# Substitutions in a minibinder for an XRE-family regulator

The starting design is an 86-residue helical minibinder. Its target is a Hyphomicrobiales transcriptional regulator with an XRE-family helix-turn-helix domain, possibly represented here by just one domain.

Target sequence: MKSLKDWREGKGWNTQRLAEELGLDERSGAGTVWRWETGRSRPDADVVAKIAEITGGAVTAHDMHLTRLAFLQVKSPSAGVAA

Starting binder: SYYEDLKGMLYKILARVKERIGNEELENLVLAMIKNPEPEETAADIYDDLEEMTEEFGLSKYLPKVLAIQKETAAEFEAAQAAKNQ

Computed backbone of the complex, before any changes:
């Protein structure tokens, strides 16, 4: 699994810089990136495609999906059994 | 709906952060949660997220006030939810 956070930190970028590169809102963008990177929220399909483009394919749609699933498992371990 | 009630709670948190703290970066973190809510989120999830973001974004000096705002707002939210279920 290649996480977006690891990729961003490898570039030396903070969350605001990645938010700017993704064209996100100036006010809410950094927090939005943090929520995506931690799996607390999931980016829409067009954002997932842009992440893959910006990262040169290093962070794929599958990688973002796995980040979300990992968060859901940590949040509700007993609920994860039903999935 | 619970989802709409949760958004209302987030707007209350934002207003209280503006009034009691007045830090734009912290306000922007609350706005991020308002803009992209997840349907499965609970009030407790919001509480945990804001606390962690406050620390991750280097705003820990505001954490005591953030926690107080969250505790007050969460208590009001829970009371309102309980009233609806009577």
């Amino acid at each position: 699994m290649k996480s977006l956070k690891d990729w961003r930190e490898g570039k030396g970028w903070n969350t605001q810089r990645l938010a700017e590169e993704l064209g996100l809102d100036e006010r809410s963008g950094a927090g939005t990136v943090w929520r995506w990177e931690t799996g607390r929220s999931r980016p829409d399909a067009d954002v997932v495609a842009k992440i893959a483009e910006i990262t040169g394919g290093a962070v794929t749609a599958h990688d973002m999906h796995l980040t979300r699933l990992a968060f859901l498992q940590v949040k509700s371990p007993s609920a994860g059994v039903a999935a | 709906s619970y989802y709409e009630d949760l958004k209302g709670m987030l707007y209350k948190i934002l207003a209280r952060v503006k009034e009691r703290i007045g830090n734009e970066e912290l306000e922007n973190l609350v706005l991020a949660m308002i803009k992209n809510p997840e349907p499965e989120e609970t009030a407790a999830d919001i509480y945990d997220d804001l606390e962690e973001m406050t620390e991750e974004f280097g705003l820990s000096k505001y954490l005591p006030k953030v926690l107080a705002i969250q505790k007050e707002t969460a208590a009001e939210f829970e009371a309102a939810q309980a009233a609806k279920n009577q």

The binder's second helix lies along target R27 to R35. The following loop and third helix present acidic side chains to target R35, R40, R42, R68 and K75, while binder E52, M53, E56 and F57 gather around target W34.

All structures and binding effects here are model predictions, so experiments might show something different. Each trial makes two substitutions in the binder and is compared with the parent, the best design up to that point.

## The second helix, the loop and the tryptophan patch

Trial 1 makes L31I and M33S, where the leucine rests against target R27 and the methionine against target R35. Predicted affinity is maintained, and the parent stays. I31 keeps the arginine contact, while S33 only grazes its partner. The methionine's packing appears dispensable, although a new hydrogen bond from binder K35 to target S28 may compensate.

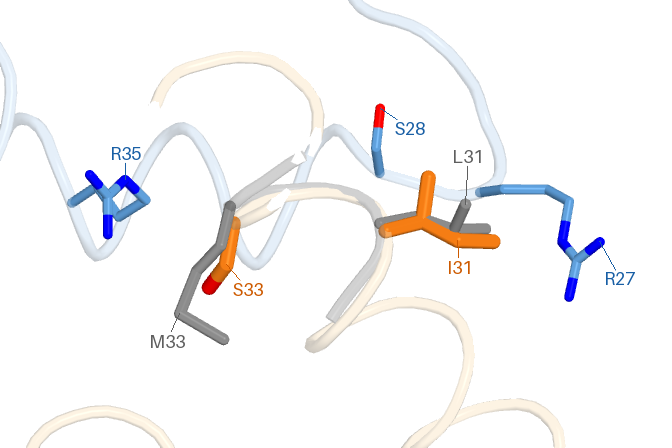
L31I and M33S near target R27, S28 and R35, with old side chains gray, new ones orange and target residues blue. In every panel, a dashed line is a polar contact in that particular model; only those that persist from model to model count as bonds in the text.

Trial 2 pairs E38G with M53R. E38 forms salt bridges with target R42 and R68 and hydrogen bonds with S41 and the R42 backbone; M53 leans on target W34. Modelled binding suffers badly, and the pair is dropped. Glycine loses that whole network, while the new arginine still touches W34. Removing a well-connected carboxylate and adding positive charge probably both work against so basic a surface.

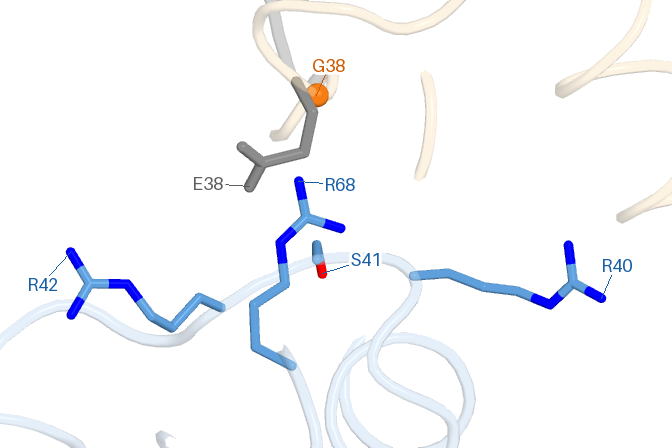
E38G with target R40, S41, R42 and R68.

Trial 3 tests I21V and F57M. I21 has no lasting contact with the target, whereas F57 sits against target A30 and W34. Predicted binding is down, so the parent stands. Neither new residue holds on to the target. A flexible methionine may fill the ring's place poorly, though the smaller valine could also affect the binder's own packing.

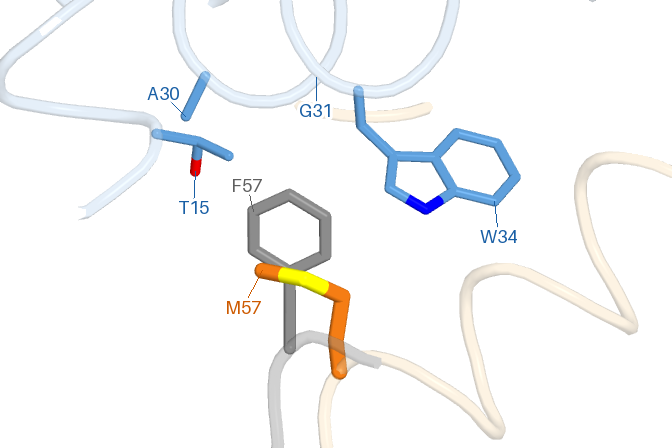
F57M with target T15, A30, G31 and W34.

Trial 4 combines M33Q and F57Y, changing the contact with target R35 and the ring against target A30 and W34. The pair is predicted to impair binding severely and is discarded. Q33 hardly reaches R35. Y57 still meets W34 and hydrogen-bonds to target T15 and the A30 backbone, but no longer packs against A30. Since serine was tolerated at 33, suspicion falls on the tyrosine, whose new bonds may not repay the cost of taking its hydroxyl out of water.

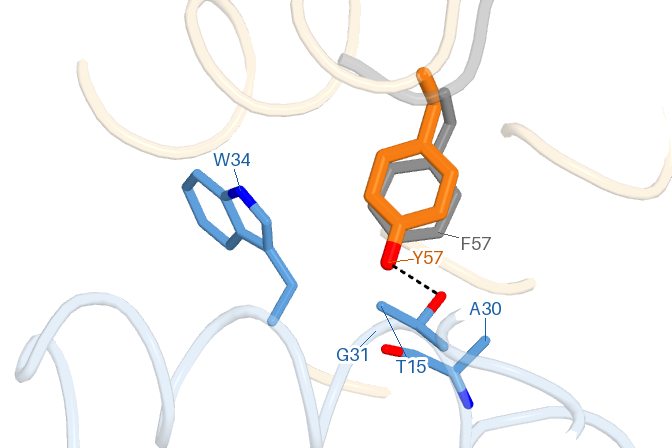
F57Y with target T15, A30, G31 and W34.

Trial 5 introduces L31Y and N36L. L31 touches target R27, and N36 hydrogen-bonds to target T32 through its side chain and to R35 through its backbone. Computed affinity decreases, and the parent is kept. Y31 spreads over target R27 and S28, but L36 retains only the backbone bond. Losing the polar link to T32 is a plausible cause, as is the lost salt bridge between binder E38 and target R42.

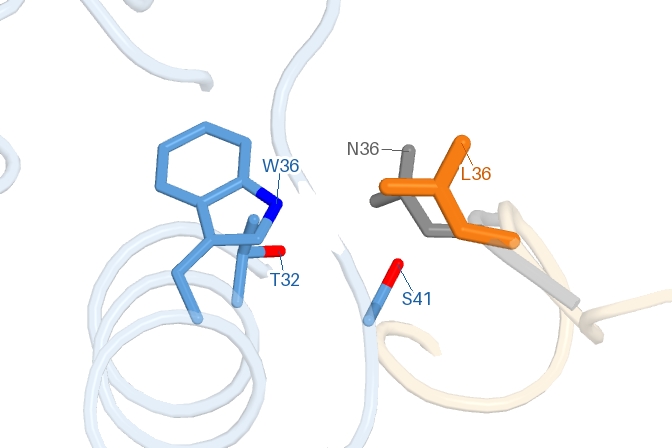
N36L with target T32, W36 and S41.

Trial 6 makes N28F and L31E. Both original residues lie against target R27, and N28 also hydrogen-bonds to its backbone. Binding suffers in the prediction, and neither substitution is retained. F28 keeps the packing without the hydrogen bond, and E31 trades packing for a salt bridge. An exposed ion pair may be worth less than nonpolar cover for the arginine's long stem.

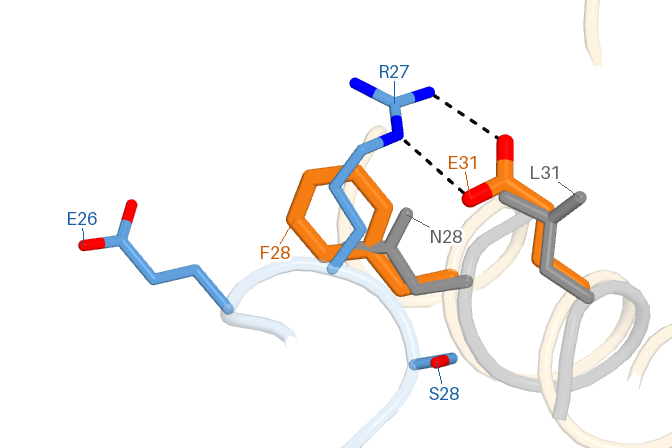
N28F and L31E with target E26, R27 and S28.

## The loop and the third helix

Trial 7 tests P37L and E55I. The loop proline just brushes target R35, and E55 makes no persistent target contact. Predicted binding is up, and this design becomes the parent. Neither new side chain adds a contact, but the neighbors shift: binder N36 packs against target T32 and moves its backbone bond from target R35 to S41, while binder E40 reaches target L72. Removing the proline may let the loop settle better, though the two substitutions cannot be separated.

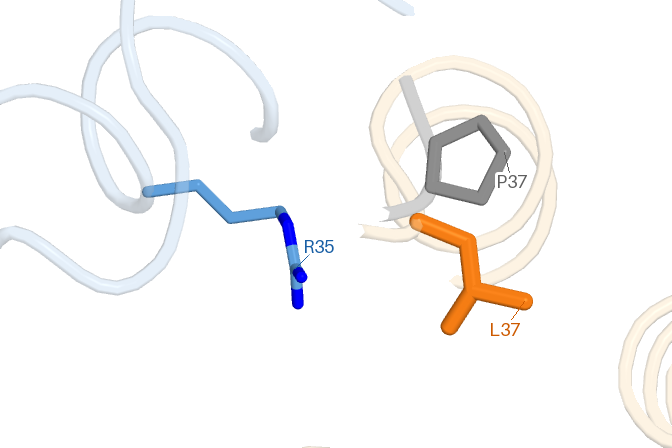
P37L beside target R35.

Trial 8 pairs D45Q with M53Y. In this parent, D45 forms a salt bridge with target K75, and M53 fits against target G31 and W34. The pair is expected to weaken binding greatly and is set aside. Q45 lies against target F71 and K75 with no charge to offer, and Y53 touches only W34. The lost ion pair, a poorly fitting rigid ring, or both could be responsible.

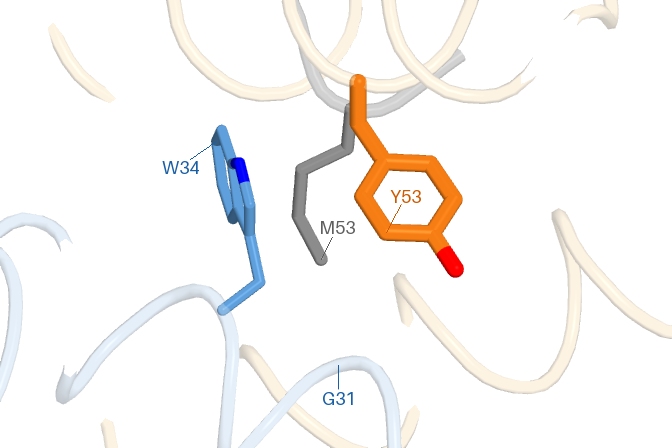
M53Y with target G31 and W34.

## The edges of the interface and beyond

Trial 9 makes E24T and K35R. Binder E24 has no regular partner on the target, and K35 only skims target D25 and S28. Modelled affinity holds level, leaving the parent in place. The new arginine forms a salt bridge with D25 and a hydrogen bond with S28, while T24 stays unengaged. Polar contacts at the rim compete with water, which may explain why they bring no gain.

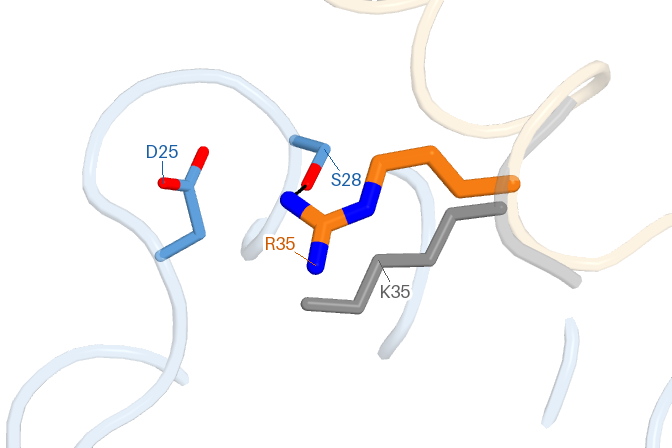
K35R with target D25 and S28.

Trial 10 introduces Q70Y and Q81E in the fourth helix, where neither glutamine engages the target. Predicted binding improves, and both are carried into a new parent. The replacements also stay clear of the target, although binder E40 gains a salt bridge with target K75. Contacts do not readily explain the result; better support for the fold or extra negative charge could contribute.

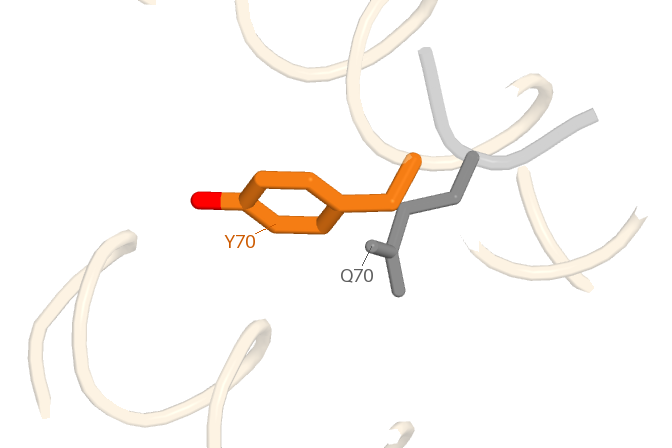
Q70Y, with no target residue close enough to be drawn.

## The central helix and its basic neighbors

Trial 11 tests L29I and F57I. L29 is in marginal contact with target G31, and F57 rests on target A30 and W34. Computed binding falls, so the parent remains. Neither isoleucine keeps a steady hold on the target. As with methionine at 57, hydrophobicity alone seems unable to replace the broad face of phenylalanine.

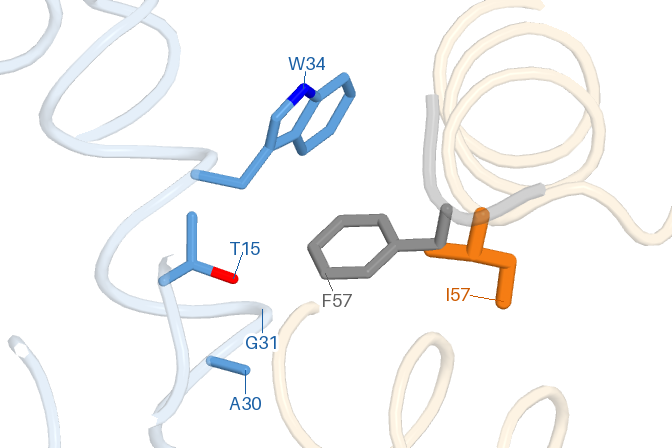
F57I with target T15, A30, G31 and W34.

Trial 12 combines A32N and E41D. The alanine nestles against target S28 and G31, and E41 pairs with target R35. The combination is predicted to impair binding heavily and is dropped. N32 adds hydrogen bonds to target T32, R35 and the S28 backbone, but D41 loses its partner and binder N36 loses its T32 packing and S41 bond. A larger residue at this close approach may push neighboring contacts out of place.

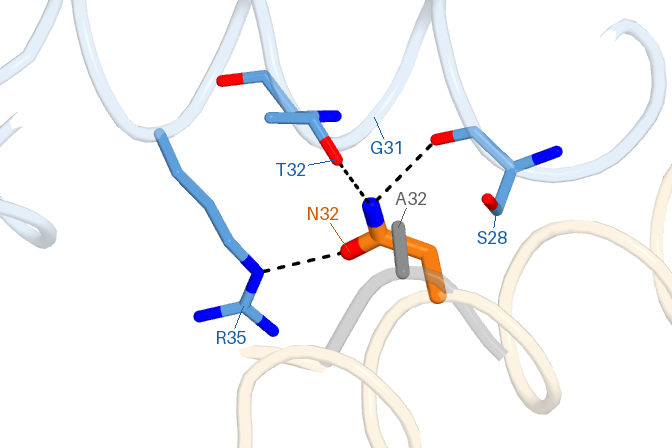
A32N with target S28, G31, T32 and R35.

Trial 13 makes D49W and M53L. D49 bridges target R35 and R40, and M53 touches target W34. Predicted affinity decreases sharply, and the parent is unchanged. W49 lies against W34 and R35, and L53 still reaches W34. The added aromatic surface probably cannot replace a carboxylate serving two arginines, although the leucine may share the cost.

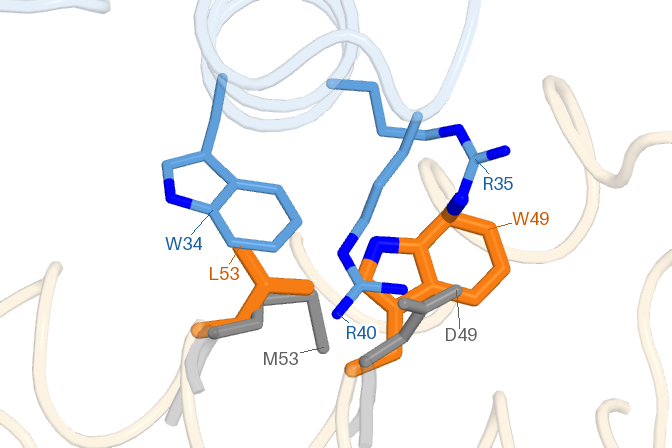
D49W and M53L with target W34, R35 and R40.

Trial 14 pairs N28D with E41L. N28 packs against and hydrogen-bonds to target R27, while E41 forms a salt bridge with target R35. Modelled binding suffers greatly, and both are discarded. D28 pairs with R27, but binder E27 loses its own bridge to that arginine, so one ion pair merely replaces another. L41 turns to target F71 and K75, and depriving R35 of an acidic partner is a likely penalty.

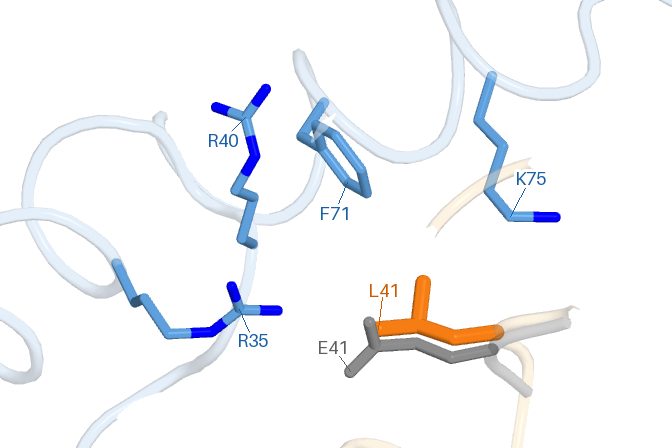
E41L with target R35, R40, F71 and K75.

Trial 15 tests N36H and E52Q. N36 bonds to target T32 and, through its backbone, S41; E52 touches target W34 and pairs with R40. Predicted binding is flat, and the parent stays. Histidine reproduces the asparagine's contacts, including the T32 bond that leucine could not make. Q52 keeps the packing but loses the salt bridge, which binder D48 takes over, probably cushioning the change.

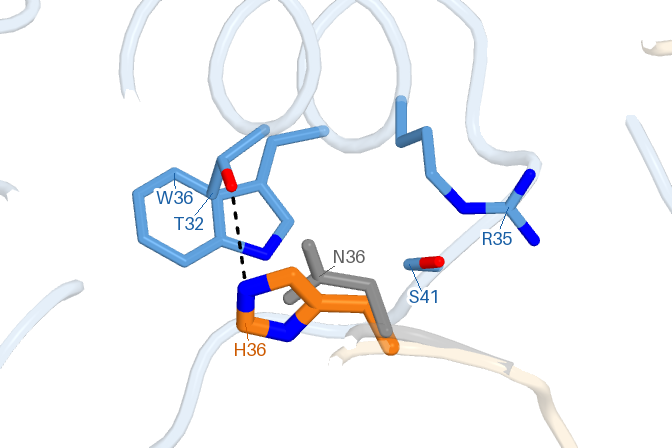
N36H with target T32, R35, W36 and S41.

Trial 16 introduces E41D and E52K, at the glutamates that pair with target R35 and R40 respectively. The prediction shows no real difference in binding, and the pair is not adopted. D41 now reaches both target R35 and K75, K52 still rests on target W34, and binder D48 again covers R40. Aspartate can evidently serve at 41, which points toward A32N as the main trouble in trial 12.

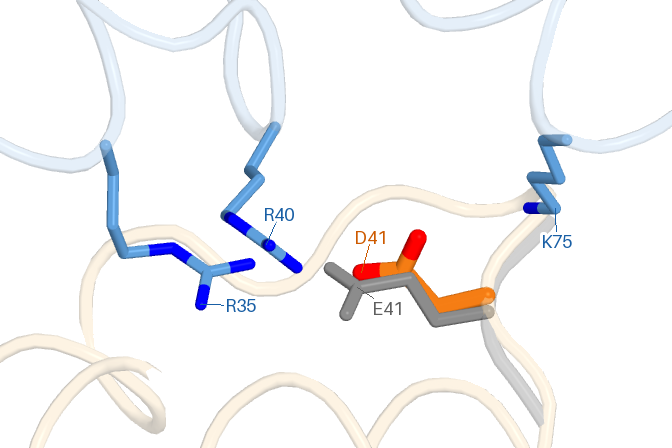
E41D with target R35, R40 and K75.

## Around the target tryptophan

Trial 17 makes K35Y and F57V. Binder K35 lightly touches target D25 and S28, while F57 covers target A30 and W34. Computed affinity decreases steeply, and the parent is retained. Y35 settles against S28, but V57 has no stable contact, and binder E56 also slips off W34. Valine is probably too short for this patch, though the tyrosine's effect is not isolated.

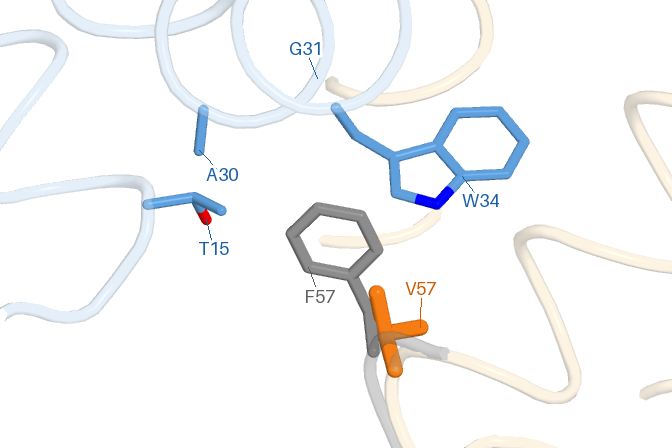
F57V with target T15, A30, G31 and W34.

Trial 18 combines M53L and E56H. Both original residues lie against target W34, and E56 also pairs with target K5. Predicted binding suffers, so neither is kept. Both replacements still touch W34, but the K5 salt bridge disappears, as does the one between binder E27 and target R27. The lost charge pairing may explain this, although M53L is common to this loss and the larger one in trial 13.

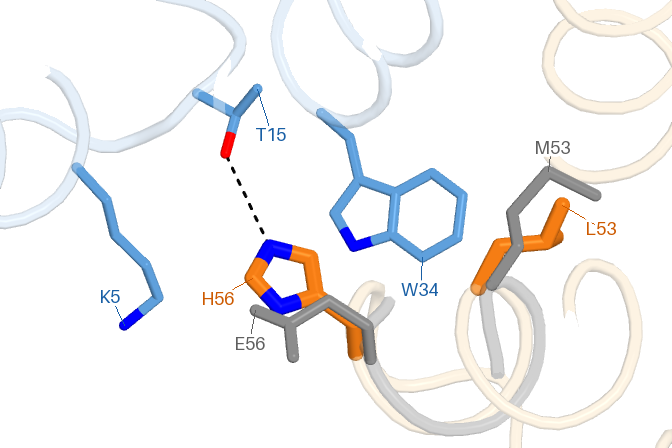
E56H and M53L with target K5, T15 and W34.

## What the target asks of a binder

The best design overall comes from trial 10 and carries P37L, E55I, Q70Y and Q81E. It is predicted to bind far better than the start, with a confidently modelled interface, although none of these four side chains makes substantial contact with the target.

Final binder: SYYEDLKGMLYKILARVKERIGNEELENLVLAMIKNLEPEETAADIYDDLEEMTIEFGLSKYLPKVLAIYKETAAEFEAAEAAKNQ

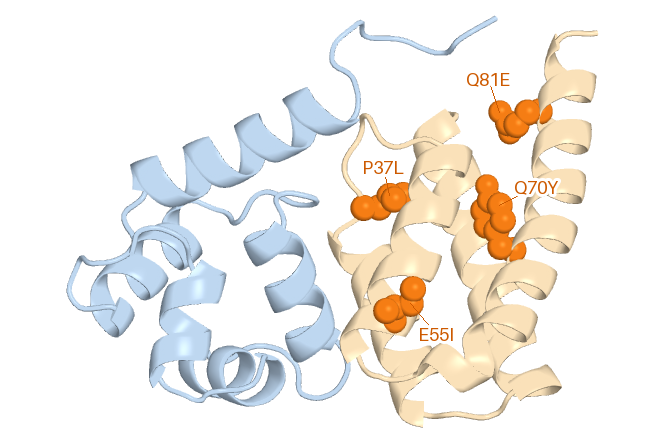
The final complex, with the target pale blue, the binder pale orange and side chains that differ from the start as orange spheres.

Because substitutions came in pairs, lessons about single positions are inferences. The predictions favor acidic side chains facing the target's basic surface: binder E38 near target R42 and R68, glutamate or aspartate at 41 for R35, D45 for K75, and D49 between R35 and R40. Binder E40 and E56 extend this pattern, while the charge at 52 appears optional when D48 can step in.

At target W34, they favor binder F57, which alone among the residues tried there also packs against target A30, with M53 alongside. Along the binder's second helix, they favor a small residue at 32, leucine or isoleucine at 31 against target R27, and asparagine or histidine at 36 to bond with target T32.

The changes to avoid, by these predictions, are exchanging central carboxylates for uncharged groups, replacing the phenylalanine, and crowding position 32, even when the replacement offers new hydrogen bonds or packing. They favor keeping that core and varying the loop and supporting positions around it.